Minibinder design against a putative 3-methyladenine DNA glycosylase

The target is a putative 3-methyladenine DNA glycosylase from Synechococcales, possibly a single domain of the protein. Its site consists mostly of loops, with many arginines beside a patch of aromatic and aliphatic side chains.

Target sequence: MPALSLETLHRPAAAVAPDLVGCLLVRRHRQQLRWGVIVETEAYCQSEPACHGHRRRSPGNEPLFGAPGHFYIYTSYGVHQCCNVVTDRPDWASGVLLRALDLPLGVPHERRAAGPGLLCRCLGIDRSFDGRLVTDSAAGLWLTGRPPALAAAMASGALDLRHGQRIGISRGQELAWRWYLGASRSVSRRAPGDQRPHPAHCWSSAKLLEP

Starting binder, 68 residues: MDREEFDEKIKEAIELLYQLFFKYDKEGKEEGLDEAIDMFEEVDEVSGALDSGEEVDDLAESLRKELK

In silico complex, binder last:
């Protein structure tokens, strides 16, 4: 079982966000595990206008100013949850939005968790996890590091990491602070001109179950 | 347009999209699910554009028709 070092989260959000692509997000409820591979992330930080807390720190965004390695979870438009990982350092708003998961074999539809709201709904993530440590498996929601085969494929360049503009923001659009796994069919949105890979040529978490 | 009014329009569109998503999921319609997911993405894009109230209204009306 791969481990995620909390020290890797003590870096700027734009450095952490690409490194979280390929990591696992795991949810345990009672005796049942749900999990997926993170295939799309976005970075936000206090110095740019799209970040929560850019203008001011408030009780609602307080976790984003906290210690790295905690979740920051908020309700978007009153209807769905957005799950973020806090990065960098205390007293500086910095975080990575998790935008899509590739779900394990047997979960119907390859894009069921494509988008931050659908991601949270698929894993049953709500605000009860807001502010919790991202490596605490006893809490029932946690991150792990990249599976070794996936890490090797990404490091060798066999599976490329792509990036582009963030989605759903009105300012800061010039920052290319969205990253995604190019070979995944589970990404919510690809950069202009970047076509979804053919099923015969894609990567999926089913490959993690192969010998 | 007023930001509060715009946000309420986005909320309504997202609520309709969830209804459509669960309808297609229950019916086992894979193509419909993929289309609903694309519409979530479209709402995300529109939510970042300040002048998109008419687009959101049009989307909501289209979703209501799909749901009946």
């Amino acid at each position: 079982m791969p481990a995620l070092s909390l020290e890797t989260l003590h870096r700027p959000a734009a450095a952490v966000a690409p490194d979280l692509v390929g990591c696992l997000l795991v949810r345990r409820h009672r005796q049942q595990l749900r999990w997926g591979v993170i295939v799309e992330t976005e970075a936000y930080c206090q110095s740019e206008p799209a970040c929560h807390g850019h203008r001011r720190r408030s009780p609602g965004n307080e976790p984003l100013f906290g210690a790295p390695g905690h979740f920051y979870i908020y309700t978007s438009y009153g209807v769905h949850q957005c799950c973020n990982v806090v990065t960098d350092r205390p007293d500086w708003a910095s975080g990575v939005l998790l935008r899509a998961l590739d779900l394990p074999l047997g979960v119907p539809h390859e894009r069921r968790a494509a988008g931050p709201g659908l991601l949270c709904r698929c894993l049953g993530i709500d605000r009860s996890f807001d502010g919790r440590l991202v490596t605490d498996s006893a809490a029932g929601l946690w991150l792990t590091g990249r599976p070794p085969a996936l890490a090797a494929a990404m490091a060798s360049g066999a599976l490329d990491l792509r990036h582009g503009q963030r989605i759903g923001i009105s300012r800061g659009q010039e920052l290319a602070w969205r990253w995604y796994l190019g070979a995944s069919r589970s990404v919510s949105r690809r950069a202009p001109g970047d076509q979804r890979p053919h099923p015969a040529h894609c990567w999926s978490s089913a490959k993690l179950l192969e010998p | 347009m007023d930001r509060e009014e715009f946000d309420e329009k986005i909320k309504e569109a997202i609520e309709l999209l969830y209804q459509l998503f669960f309808k297609y999921d229950k019916e086992g319609k894979e193509e419909g699910l993929d289309e609903a997911i694309d519409m979530f993405e479209e709402v995300d894009e529109v939510s970042g554009a300040l002048d998109s109230g008419e687009e959101v209204d049009d989307l909501a009306e289209s979703l209501r028709k799909e749901l009946k």

All structures and binding changes here are computational predictions, not experimental observations.

At the start, binder helix 1 lies against target Y77, V79, H80, L118 and R121, while helix 2 presents acidic side chains to target R99, R111, R189 and R196. Every residue numbered above 68 below is the target's, and the rest are the binder's. Each candidate is built on and compared with the reference, the best design so far.

1. D25E+A60I is predicted to bind better than the starting design and becomes the reference. The longer glutamate keeps the salt bridge to target R112 and also reaches P108. Position 60, in helix 3, has no stable contact with the target before or after. The added reach may explain the gain, but the two edits are not tested separately.

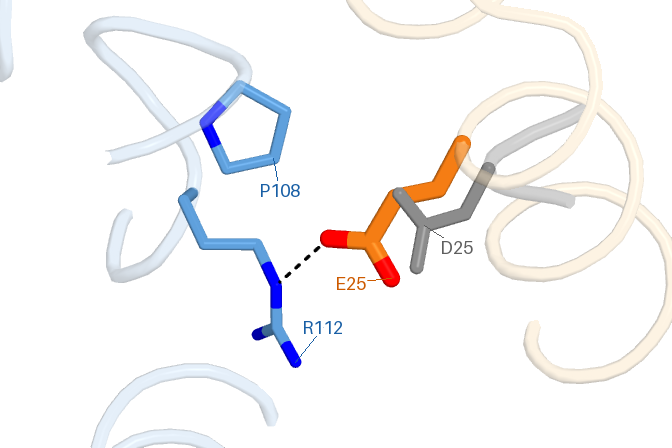
D25E near target P108 and R112, with the old side chain gray, the new one orange and target residues blue. Each close-up shows one of several predicted models, with close polar atoms joined by dashes; the text goes by what most predictions agree on, which may be fewer bonds.

2. With I14F+D34N, predicted binding is better, and both edits carry forward. F14 meets the same target residues as the isoleucine, Y77, V79 and H80, and its ring may cover that patch more fully. N34 gives up the aspartate's salt bridges to R111 and R196 and its hydrogen bond to H109, only grazing P108 and R111. Binder E41 now pairs with R111, perhaps compensating.

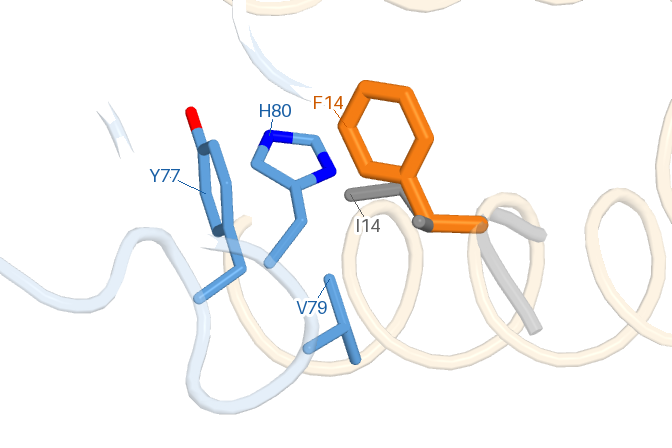
I14F beside target Y77, V79 and H80.

3. K11N+E45Q is predicted to bind far worse, so the reference stays. In the reference, K11 rests against target Y77 and V79, and E45 forms a salt bridge with R189. The edits shorten the first side chain and neutralize the second. The candidate cannot be placed reliably on the target, so its contacts offer no explanation.

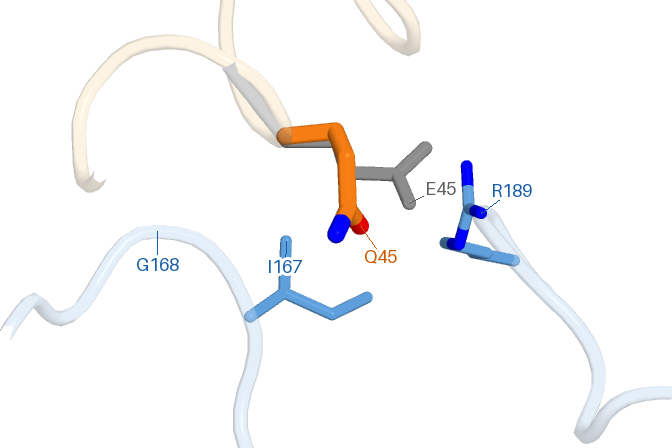
E45Q with target I167, G168 and R189.

4. For F14H+S47Y, the prediction is far worse binding, and neither edit is kept. H14 still touches target Y77, V79 and H80, and Y47 touches Y77 as the serine does, while binder D7 loses contact with Y77. Histidine may be too polar for this patch, or tyrosine too bulky, but the similar contacts leave the cause open.

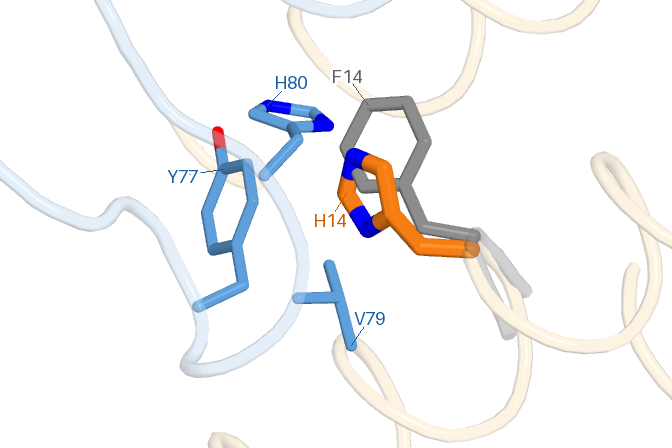
F14H alongside target Y77, V79 and H80.

5. The candidate carrying Y18Q+E25Q is predicted to bind far worse and is dropped. It removes a ring that lies against target H80 and hydrogen-bonds to it, along with a charge that pairs with R112 and R121. Either loss could matter, but no dependable bound structure emerges to show what the glutamines do.

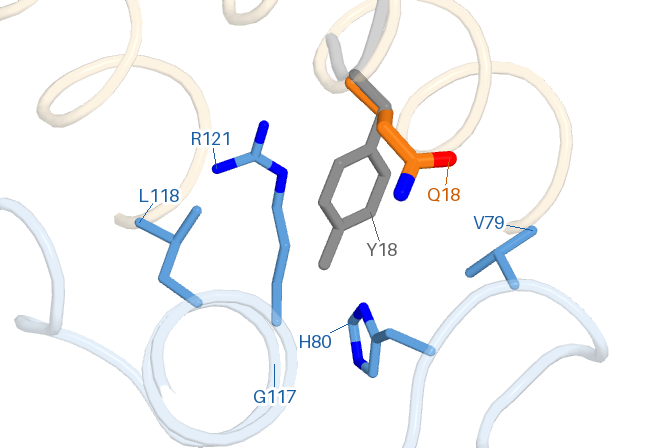
Y18Q, laid onto the reference's pose, with target V79, H80, G117, L118 and R121.

6. D38S+E41F gives far worse predicted binding, leaving the reference unchanged. Both original acids, in helix 2, form salt bridges with target R111, and E41 also touches S188. Removing two negative charges from an arginine-rich surface is plausibly costly, though the candidate's position is too uncertain to assign new contacts.

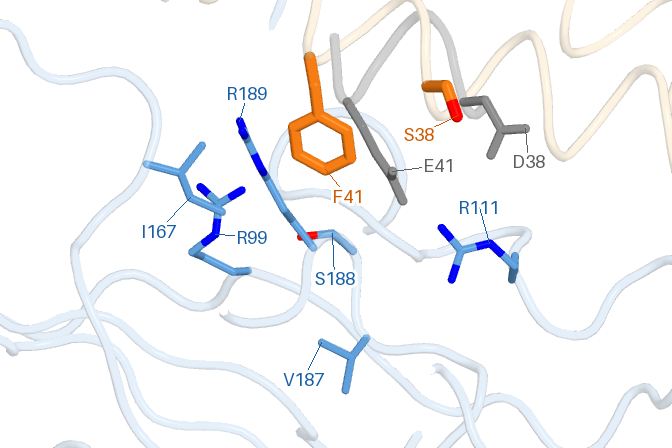
E41F and D38S with target R99, R111, I167, V187, S188 and R189.

7. L33I+D44E is predicted to bind better and becomes the reference. I33 contacts target R112, as the leucine does. E44 retains the salt bridge to R99 and the contact with I167, and adds P116. An extra methylene may let the acid pack more closely while keeping its partner, although I33 could also contribute.

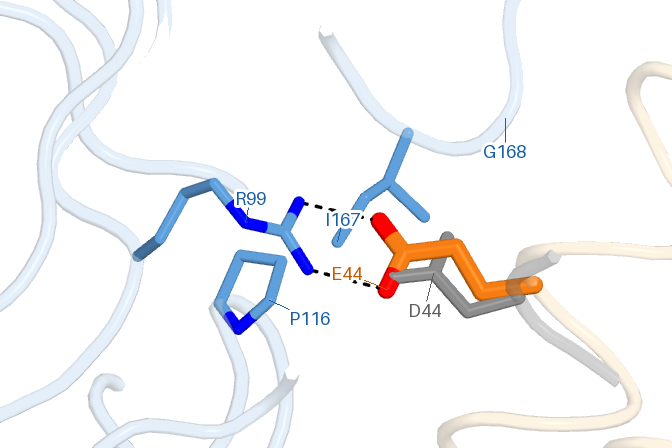
D44E among target R99, P116, I167 and G168.

8. With I37F+D38Y, the design is predicted to bind worse, and the pair is set aside. F37 adds target A114 to the isoleucine's contacts with R111 and L118. Y38 loses the aspartate's salt bridge to R111 and finds no lasting partner. The lost charge, the added bulk at 37, or both may be responsible.

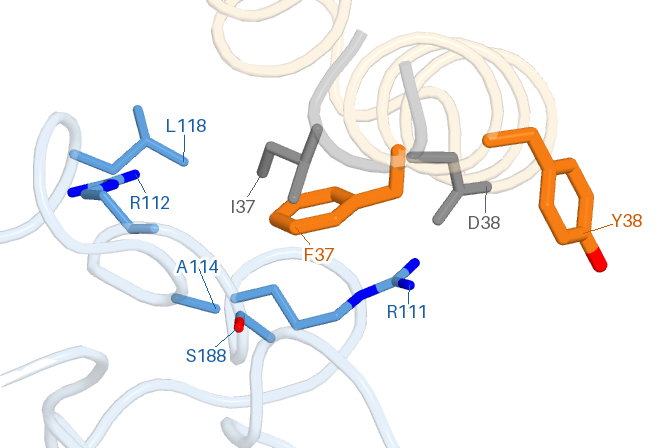
I37F and D38Y near target R111, R112, A114, L118 and S188.

9. K11R+F22L is predicted to bind far worse and is not kept. R11 settles against target Y77, where the lysine only brushes Y77 and V79. L22 has no stable target contact, whereas F22 lies against R121. A flat ring suits packing against arginine, so its removal may hurt, but the bulkier R11 cannot be ruled out.

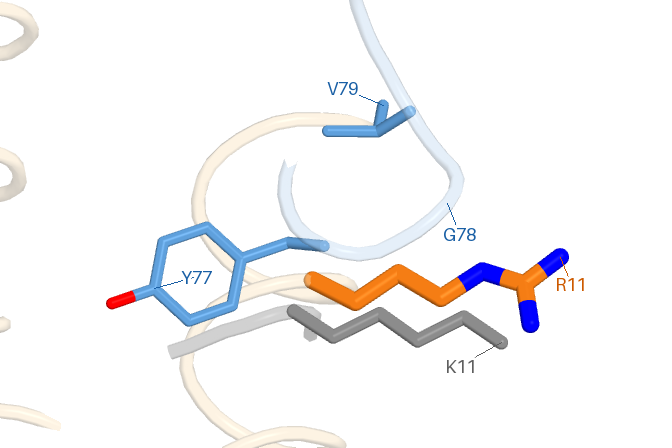
K11R next to target Y77, G78 and V79.

10. For F22I+E45R, predicted binding is worse, and the reference stands. I22 scarcely reaches target R121, which the phenylalanine rests against. R45 replaces a salt bridge to target R189 with a positive charge close to that arginine. Looser packing and repulsion are both plausible costs.

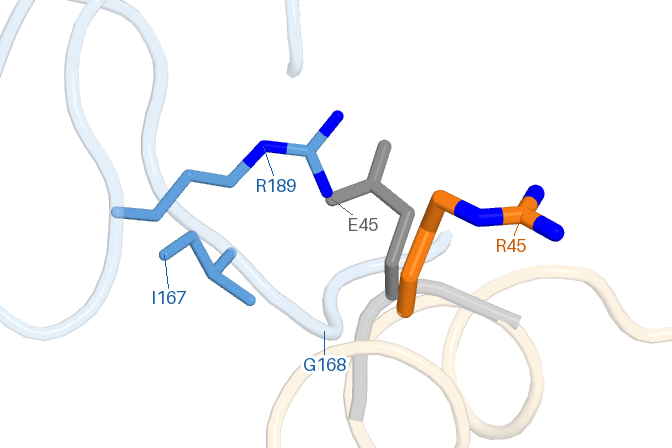
E45R with target I167, G168 and R189.

11. E41D is predicted to bind about as well as the reference, which keeps E41. Either acid touches target R189 and forms a salt bridge with it, suggesting that this position tolerates a shorter side chain when the charge remains.

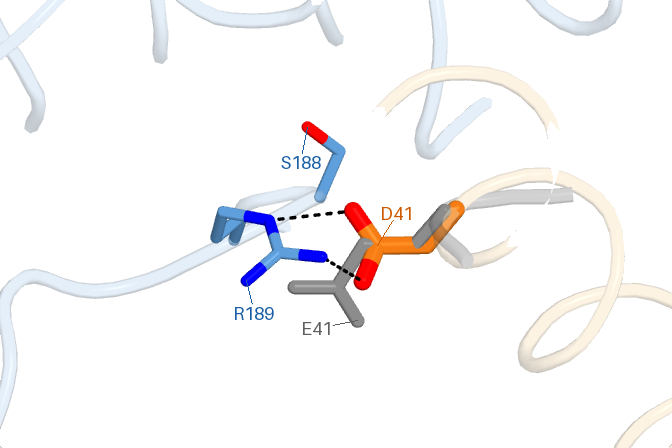
E41D beside target S188 and R189.

12. With I37V, the design is predicted to bind better, and it becomes the reference. Valine keeps the contact with target R111 but no longer reaches L118. Nearby, binder N34 gains hydrogen bonds to R111 and R196, while target R121 trades its contacts with F21 and E25 for one with Y18. The smaller side chain may give the arginines room to settle against helix 2, which would also fit the result for the F37 candidate.

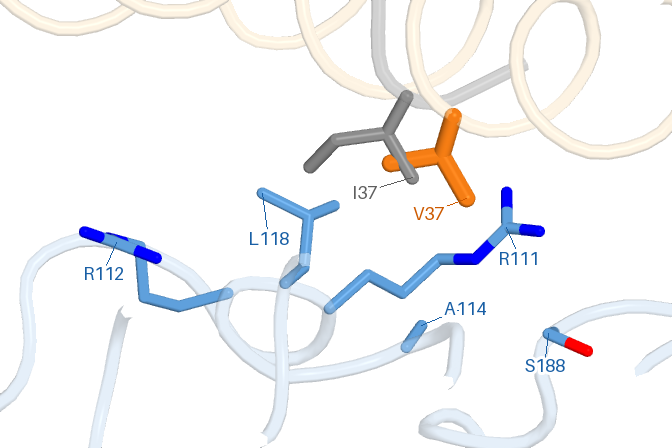
I37V among target R111, R112, A114, L118 and S188.

13. Y18F is predicted to bind worse, so the tyrosine stays. Phenylalanine still touches target V79 and H80, but loses the hydrogen bond to H80 and the contacts with L118 and R121. Since the side chains differ only by a hydroxyl, that group probably helps anchor the ring.

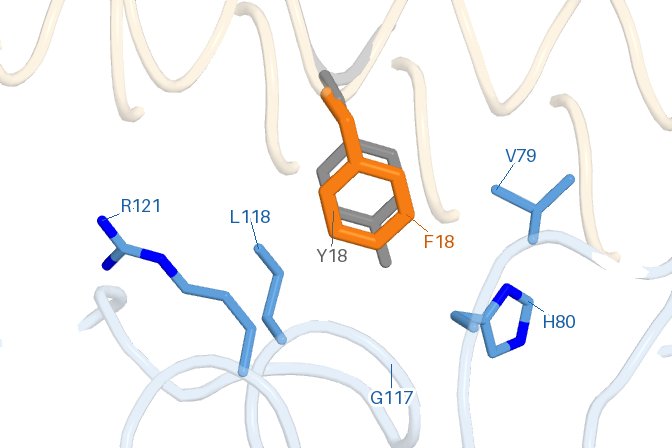
Y18F with target V79, H80, G117, L118 and R121.

14. I10V+Y18F has far worse predicted binding and is discarded. F18 loses the same contacts as in candidate 13, while V10 touches target Y77 just as the isoleucine does. The larger drop suggests that I10V adds a cost, at least alongside F18, though its own contacts do not show why.

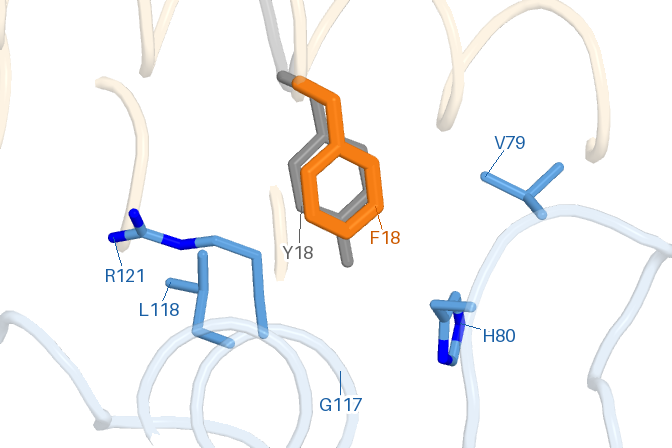
Y18F in candidate 14, near target V79, H80, G117, L118 and R121.

15. D7Y+N34E leaves predicted binding essentially unchanged, and the reference is retained. Y7 contacts target Y77, like the aspartate. E34 replaces hydrogen bonds to R111 and R196 with salt bridges and adds a hydrogen bond to H109, but sits close to the negatively charged target E110. Repulsion may offset the gains, or the two edits may cancel.

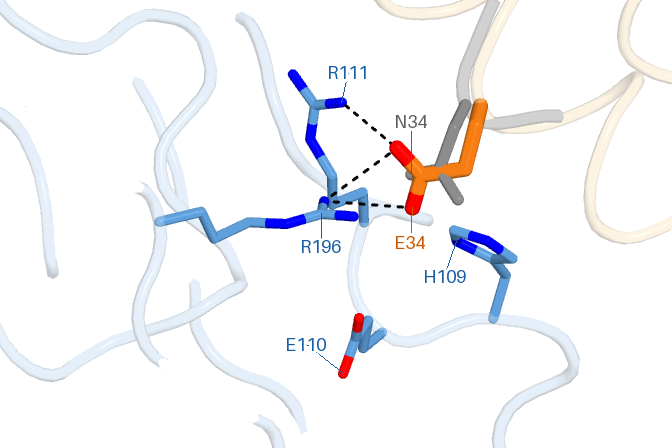
N34E beside target H109, E110, R111 and R196.

The best design overall is candidate 12, which carries I14F+D25E+L33I+D34N+I37V+D44E+A60I. It is predicted to bind far better than the start, and its interface is modelled with confidence.

Final sequence: MDREEFDEKIKEAFELLYQLFFKYEKEGKEEGINEAVDMFEEVEEVSGALDSGEEVDDLIESLRKELK

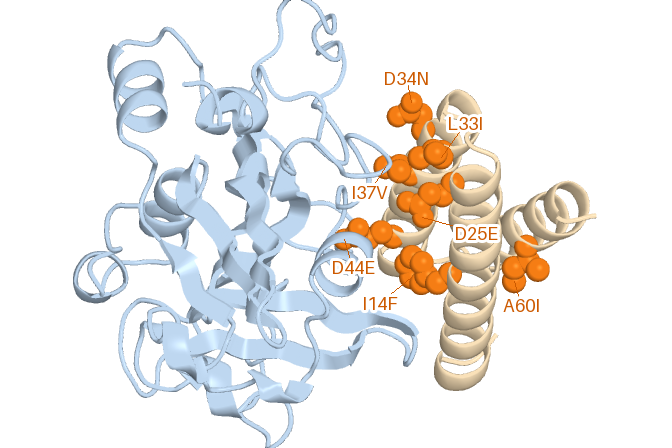
The final complex, with the target pale blue, the binder pale orange and side chains that differ from the start as orange spheres.

On binder helix 1, the predictions favor a largely aromatic face: F14 over target Y77, V79 and H80, I10 against Y77, and F21 and F22 toward R112, L118 and R121. Position 18 does better as tyrosine than as phenylalanine, probably through its hydrogen bond to H80.

Toward the target's arginines, they favor acids: E25 for R112, D38 for R111, E41 and E44 for R99, and E42 and E45 for R189. Position 41 accepts either acid, position 34 can be a neutral hydrogen-bonding asparagine, and position 37 prefers a compact valine to isoleucine.

The predictions argue against removing the hydroxyl at 18. With less certainty, because the edits come in pairs, they also disfavor losing the acids at 25, 38, 41 or 45, replacing K11 with asparagine or arginine, shortening I10, histidine at 14, aliphatic residues at 22, and large rings at 37 or 47.